# Fitting a nanobody to a charged helix and a neighbouring strand

How can a binder cover nonpolar surface when charged side chains lie all around it? Burying a charge costs its hydration, so polar groups need partners while hydrocarbon needs a close fit. This site poses that problem across helices, strands and loops of an HTH crp-type domain-containing protein from a Gemmatimonadota bacterium.

Target, possibly one domain of the full protein: MSRRLRRVDEKVGSLVLLDVNGRVAQLLLDLADEAGSDKITRRLTHHTIAQMIGSSRETVSRTMRELVDRGYIEISRREILIRDRAALEASAGRS

Starting nanobody: EVQLAESGGGLVEPGGSLRLSCAASGRIPKIDTMGWGRQAPGKQRELVATISSDGRIYYVDSVKGRFTISRDNAKNTVYLQMNSLKPEDTAVYYCNAYTFRPDDLGDTSWGQGTQVTVSS

Folding the sequences together gives this model.
Amino acid sequence: MSRRLRRVDEKVGSLVLLDVNGRVAQLLLDLADEAGSDKITRRLTHHTIAQMIGSSRETVSRTMRELVDRGYIEISRREILIRDRAALEASAGRS
Amino acid sequence: EVQLAESGGGLVEPGGSLRLSCAASGRIPKIDTMGWGRQAPGKQRELVATISSDGRIYYVDSVKGRFTISRDNAKNTVYLQMNSLKPEDTAVYYCNAYTFRPDDLGDTSWGQGTQVTVSS
């Protein structure tokens, strides 16, 4: 049990890293819905996002850069603008 | 503030080619990602391609296999080679640059744009 759980924890760690895009996407969608807007003006950093989703700052930073690179979001002056909500919803595993 | 200057747009026949260039200037922080977006008449600006400082490349599906993005980090310049152009590629093409900071979300700058017209 303990050894199997440790191996599962390692796989979950790997799965968590593979699924970080989904958790970030879900957070951004939730914040946008709370704001009633595709523009999130709430003050965020990679560190605070990492705390909110249970990931490392480095992983969140890389994930956010990927979302920008794919055009799903745009970041300007502390604001996050959702450019492709459908893509974020797909990343979050929403049906 | 990063200033971006696009060039290379023009009128081209379907099936033709164009090469766009964009140079970043001004007081330049470390630029992590450069790229191209486009805005067709009556449509929202869409991403076309990006290239990171470490060489990671992304293309939107509609241009894969036809467009090639590259950059010269020493010149802070990004290029877009556009081959097999279609009338649907007609748009104003905008260069962008994203600067990333580890403890900050970063910032995105856009150029003024260069017109690409593919006549049928």

All structures and outcomes here are computed predictions, and real binding may differ. Numbering runs sequentially along each chain, not by an antibody scheme. Every substitution is in the nanobody, and each variant is built from and compared with the incumbent, the best design so far.

## 1. S53N and D104N

Q: What do asparagines at these CDR2 and CDR3 positions do?

A: The rank is about the same, so the starting design stays. Position 53 has no steady target contact either way. Asn104, like Asp104, hydrogen-bonds through its backbone to target His46, which needs no side-chain charge.

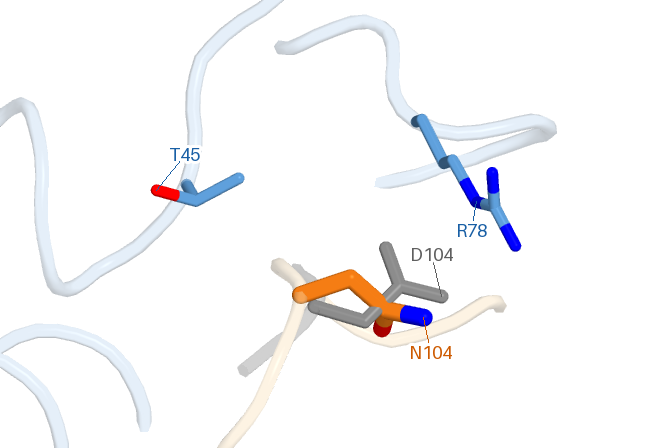
D104N with target Thr45 and Arg78; close-ups show old side chains in gray, new ones in orange and target residues in blue. In every panel, a dashed line is a polar contact in that particular model; some don't hold up in repeat predictions, and the text doesn't count them.

## 2. T108R

Q: How does arginine fare at this CDR3 position?

A: It ranks far lower. Thr108 rests against target Glu74 and hydrogen-bonds to the backbone of Ile75, including a backbone-to-backbone link. The variant cannot be placed reliably; arginine's length may disrupt this close strand pairing.

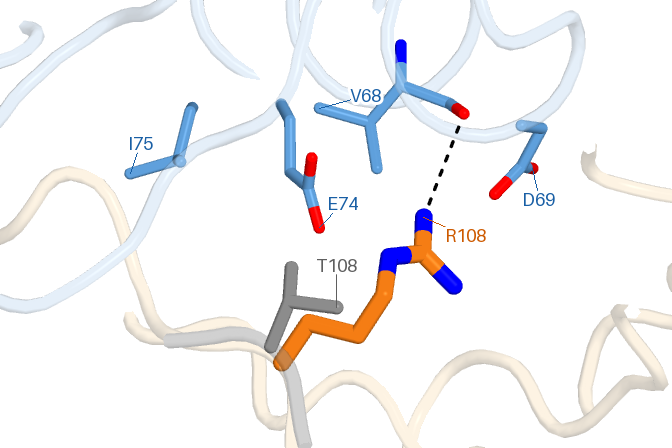
T108R with target Val68, Asp69, Glu74 and Ile75.

## 3. D54N

Q: What follows from neutralizing this CDR2 aspartate?

A: Computed binding is essentially unchanged, and the incumbent stays. Both side chains only graze target Arg65, so the charge probably contributes little.

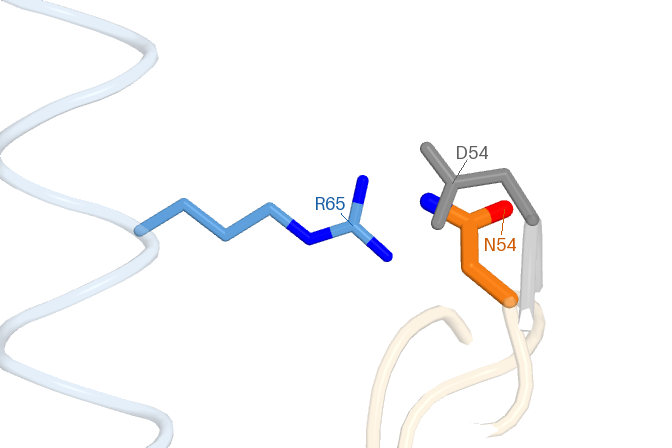
D54N with target Arg65.

## 4. S52Y and G106M

Q: What happens with larger residues in CDR2 and CDR3?

A: Predicted binding is much weaker. Ser52 skims target Asp69 and Gly106 skims Ile75, whereas the variant has no dependable binding geometry. Crowding or lost glycine flexibility could be responsible, but the substitutions cannot be judged separately.

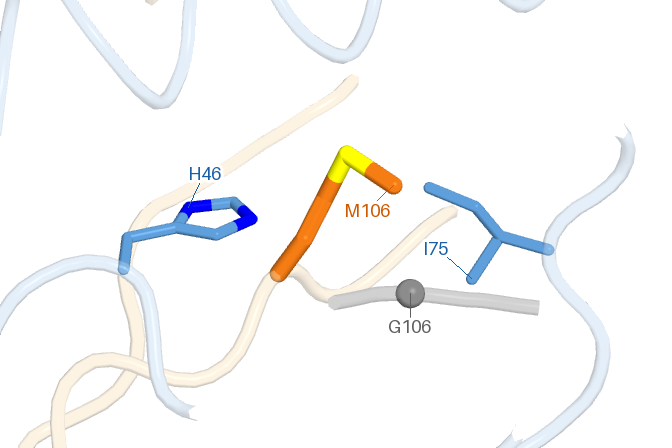
G106M with target His46 and Ile75.

## 5. Y98D

Q: How does aspartate compare with tyrosine here in CDR3?

A: The predicted effect is strongly negative. Tyr98 covers target Val68 and Ile75, and the model finds no trustworthy arrangement for the variant. A short, charged side chain is presumably a poor cover for this nonpolar patch.

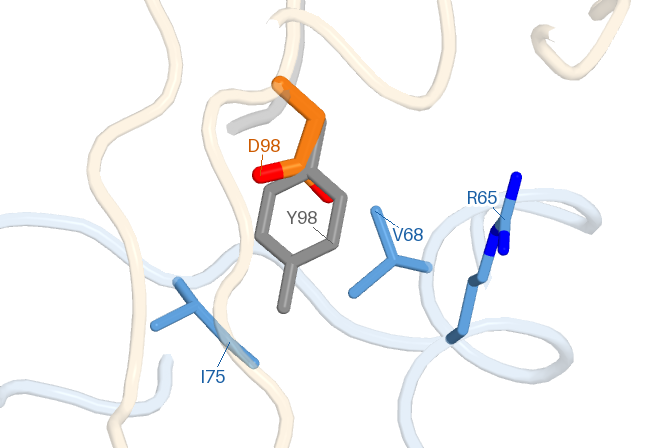
Y98D, laid onto the earlier design's pose, with target Arg65, Val68 and Ile75.

## 6. Y98M and T108S

Q: What do methionine and serine do together in CDR3?

A: Computed binding goes down. Met98 keeps target Val68 but loses Ile75. Ser108 only brushes Ile75, without threonine's hydrogen bonds or Glu74 contact. Both substitutions loosen the hold on the strand, so either could contribute.

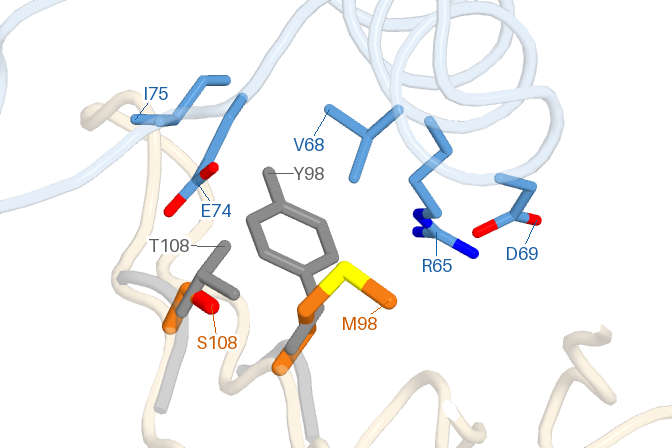
T108S and Y98M with target Arg65, Val68, Asp69, Glu74 and Ile75.

## 7. Y58L

Q: What is the effect of leucine at this CDR2 position?

A: The variant ranks much lower. Tyr58 lies across target Asp69 and Arg70, while Leu58 reaches only Arg70. The binder's Leu47 also loses target Gly71. A broad ring seems to span this helix end better.

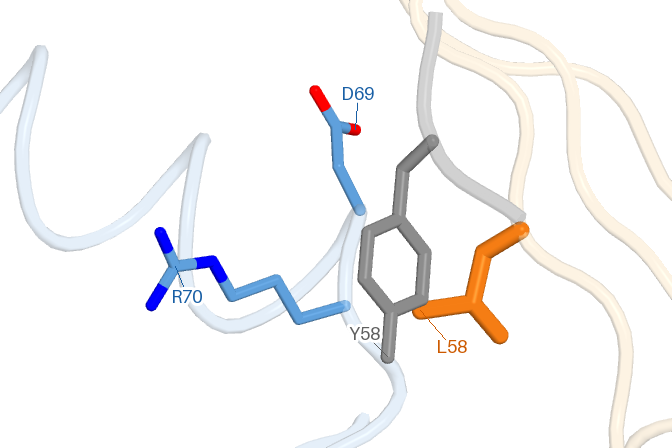
Y58L with target Asp69 and Arg70.

## 8. D32H and F100V

Q: How do histidine in CDR1 and valine in CDR3 fare?

A: Predicted binding is stronger, and this variant becomes the incumbent. Asp32 hardly meets target Arg65, but His32 leans on it and hydrogen-bonds to Asp69. Val100 trades phenylalanine's contacts with target His46 and Ser61 for Arg65. Gathering around this helix may help, though neither substitution can take the credit alone.

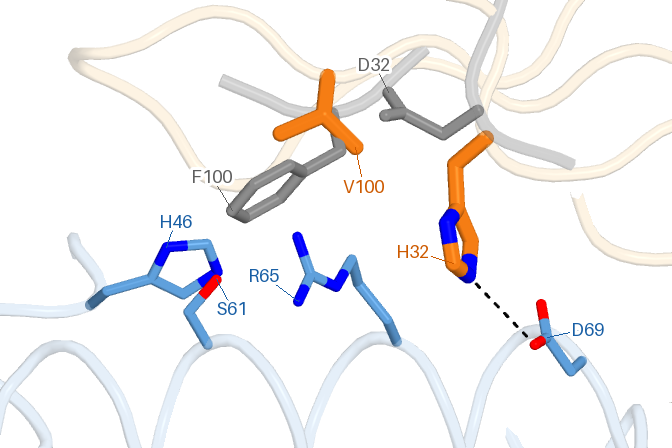
F100V and D32H with target His46, Ser61, Arg65 and Asp69.

## 9. T50M and Y98H

Q: What comes of methionine in CDR2 with histidine in CDR3?

A: Computed binding drops sharply. In the incumbent, Thr50 hydrogen-bonds to the backbone of target Asp69, and Tyr98 touches Arg65 as well as Val68 and Ile75. The variant's placement is uncertain. Methionine lacks the hydroxyl and histidine offers a smaller, more polar ring; either might matter.

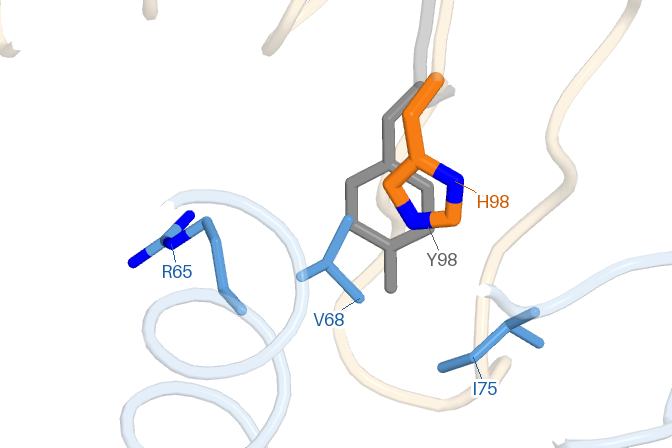
Y98H with target Arg65, Val68 and Ile75.

## 10. T33S

Q: What does removing a methyl group in CDR1 do?

A: The variant ranks higher and becomes the incumbent. Ser33 keeps threonine's hydrogen bond to target Asp69 but no longer presses against it. The contacts show no obvious gain; perhaps the smaller residue fits more easily.

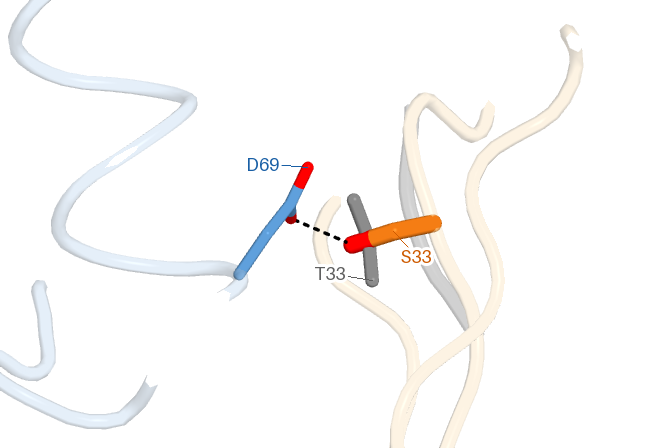
T33S with target Asp69.

## 11. Y58R and L105I

Q: How does arginine in CDR2 combine with isoleucine in CDR3?

A: The predicted effect is negative. Arg58 keeps tyrosine's contacts and adds a salt bridge to target Glu66, but brings positive charge near Arg70. Ile105 retains most of leucine's partners, exchanging target Leu44 for Arg78, and the binder's Thr108 loses Glu74. Repulsion or altered packing may outweigh the salt bridge.

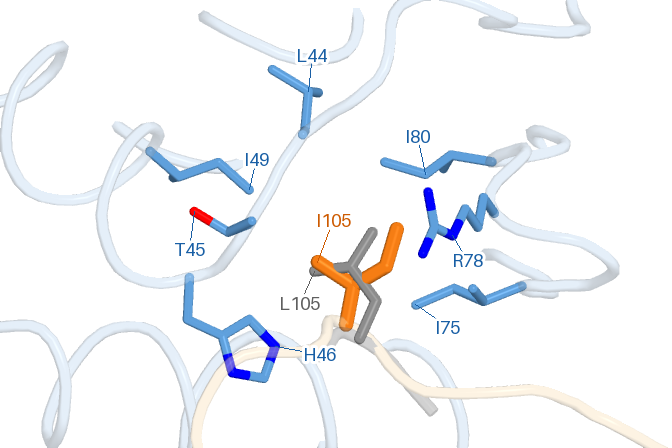
L105I with target Leu44, Thr45, His46, Ile49, Ile75, Arg78 and Ile80.

## 12. S33L

Q: What happens with leucine at this CDR1 position?

A: Predicted binding is far weaker. Leu33 touches target Val68 and Asp69 but cannot make serine's hydrogen bond. Hydrocarbon is probably a poor replacement for a hydroxyl beside a carboxylate.

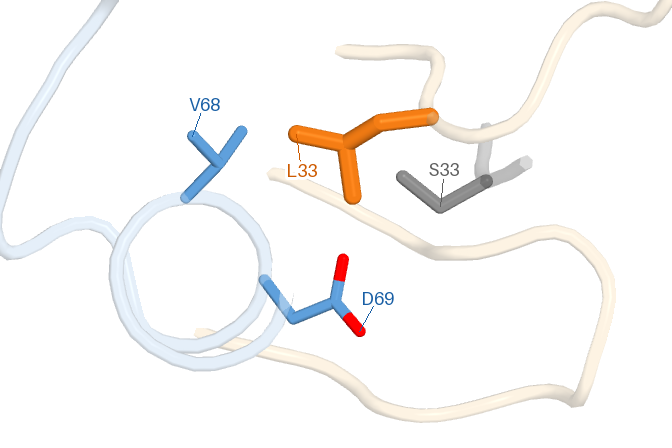
S33L with target Val68 and Asp69.

## 13. S33R and Y98F

Q: What results from arginine in CDR1 and phenylalanine in CDR3?

A: The pair ranks far lower, with no reliable modelled placement. Arginine may be too large for Ser33's spot beside target Asp69, despite the opposite charge. Phenylalanine keeps the ring that meets Arg65, Val68 and Ile75, but the importance of tyrosine's hydroxyl remains unresolved.

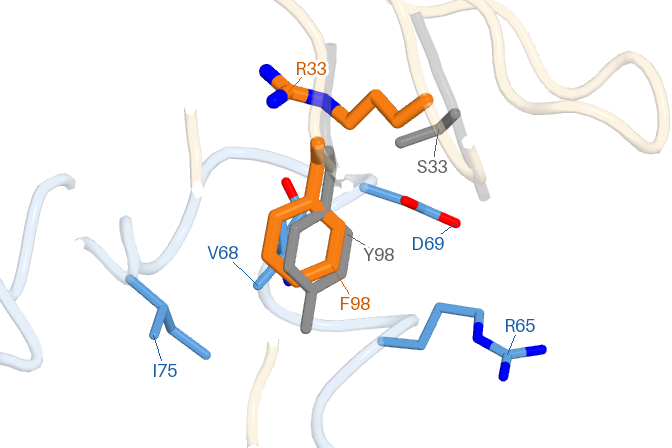
Y98F and S33R with target Arg65, Val68, Asp69 and Ile75.

## 14. T50R and L105D

Q: What do new charges in CDR2 and CDR3 do?

A: Computed binding goes down. Arg50 touches target Val68 and Asp69 without threonine's hydrogen bond. Asp105 gains a hydrogen bond to the His46 backbone but gives up leucine's nonpolar partners Leu44, Ile75 and Ile80. These losses apparently outweigh the gains, including a salt bridge from the binder's Arg56 to Asp69.

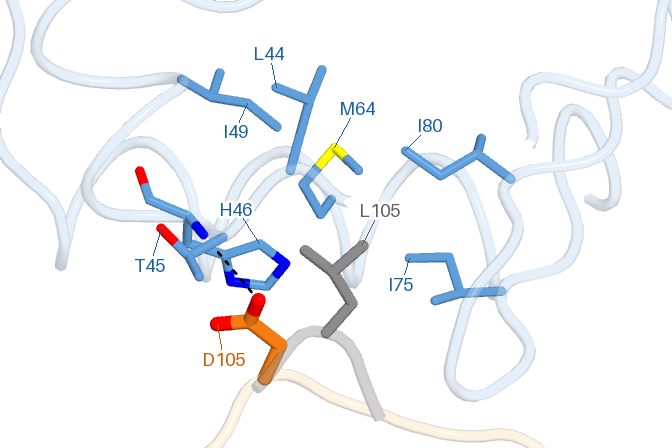
L105D with target Leu44, Thr45, His46, Ile49, Met64, Ile75 and Ile80.

## 15. V100T

Q: How does threonine compare with valine here in CDR3?

A: The predicted effect is neutral, and the incumbent stays. Both rest against target Arg65, suggesting that their shared shape matters more than polarity.

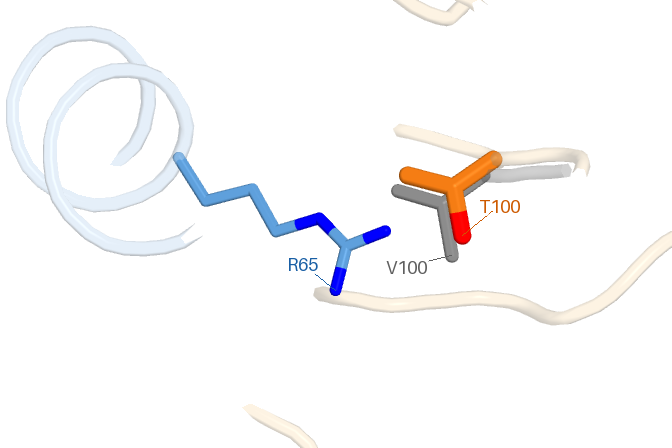
V100T with target Arg65.

## 16. Y98K

Q: What is the effect of lysine at this CDR3 position?

A: Computed binding falls steeply. Lys98 keeps only target Val68, losing Arg65 and Ile75. The binder's Val100 also loses Arg65, and Thr108 loses Glu74. A thin, charged chain seems unable to fill the ring's place between helix and strand.

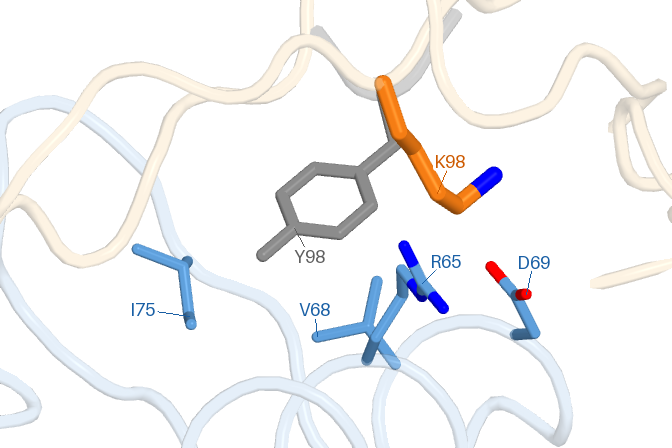
Y98K with target Arg65, Val68, Asp69 and Ile75.

## 17. T50Y

Q: How does tyrosine fare at this CDR2 position?

A: It ranks much lower. Tyr50 still touches target Asp69 but lacks threonine's hydrogen bond to its backbone, and the binder's Tyr58 loses contact with Asp69. The ring probably crowds the site and holds its hydroxyl too far out.

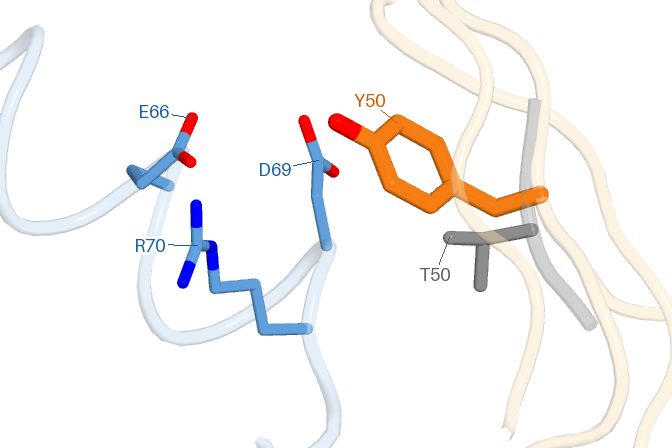
T50Y with target Glu66, Asp69 and Arg70.

## What this target wants

The overall best is variant 10, carrying D32H, T33S and F100V. It ranks far higher than the start, and its interface is predicted with confidence.

Final nanobody: EVQLAESGGGLVEPGGSLRLSCAASGRIPKIHSMGWGRQAPGKQRELVATISSDGRIYYVDSVKGRFTISRDNAKNTVYLQMNSLKPEDTAVYYCNAYTVRPDDLGDTSWGQGTQVTVSS

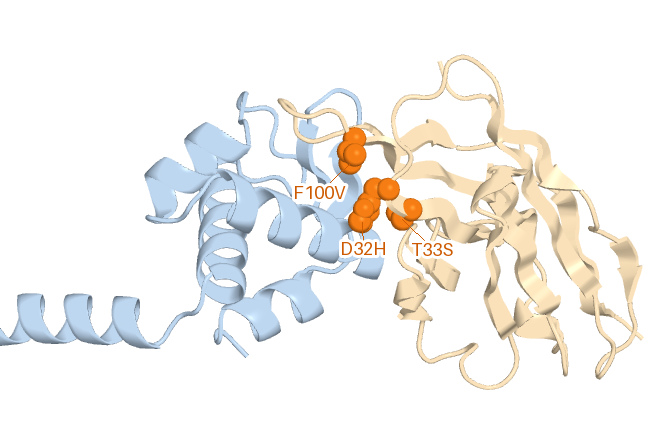
The final complex, with the target pale blue, the binder pale orange and side chains that differ from the start as orange spheres.

Around target Asp69, the predictions favor compact hydrogen-bonding residues, Ser33 and Thr50, with Tyr58 spanning Asp69 and Arg70. Beside target Arg65, they favor His32 together with a small branched residue at 100, either valine or threonine.

Toward the strand, they favor Tyr98 over target Val68 and Ile75, and Thr108 paired with the Ile75 backbone. Leu105 sits among target Leu44, Ile75 and Ile80, although its replacements are tested only alongside other substitutions. The framework's Trp110, never varied, adds packing and a hydrogen bond at target Glu74.

The predictions argue against bulky side chains at binder positions 33, 50 and 108, either charge at 98, and leucine at 58. Asparagine at 54, or at 53 and 104 together, makes little difference. Overall, they favor close fit and well-placed hydrogen bonds over added charge.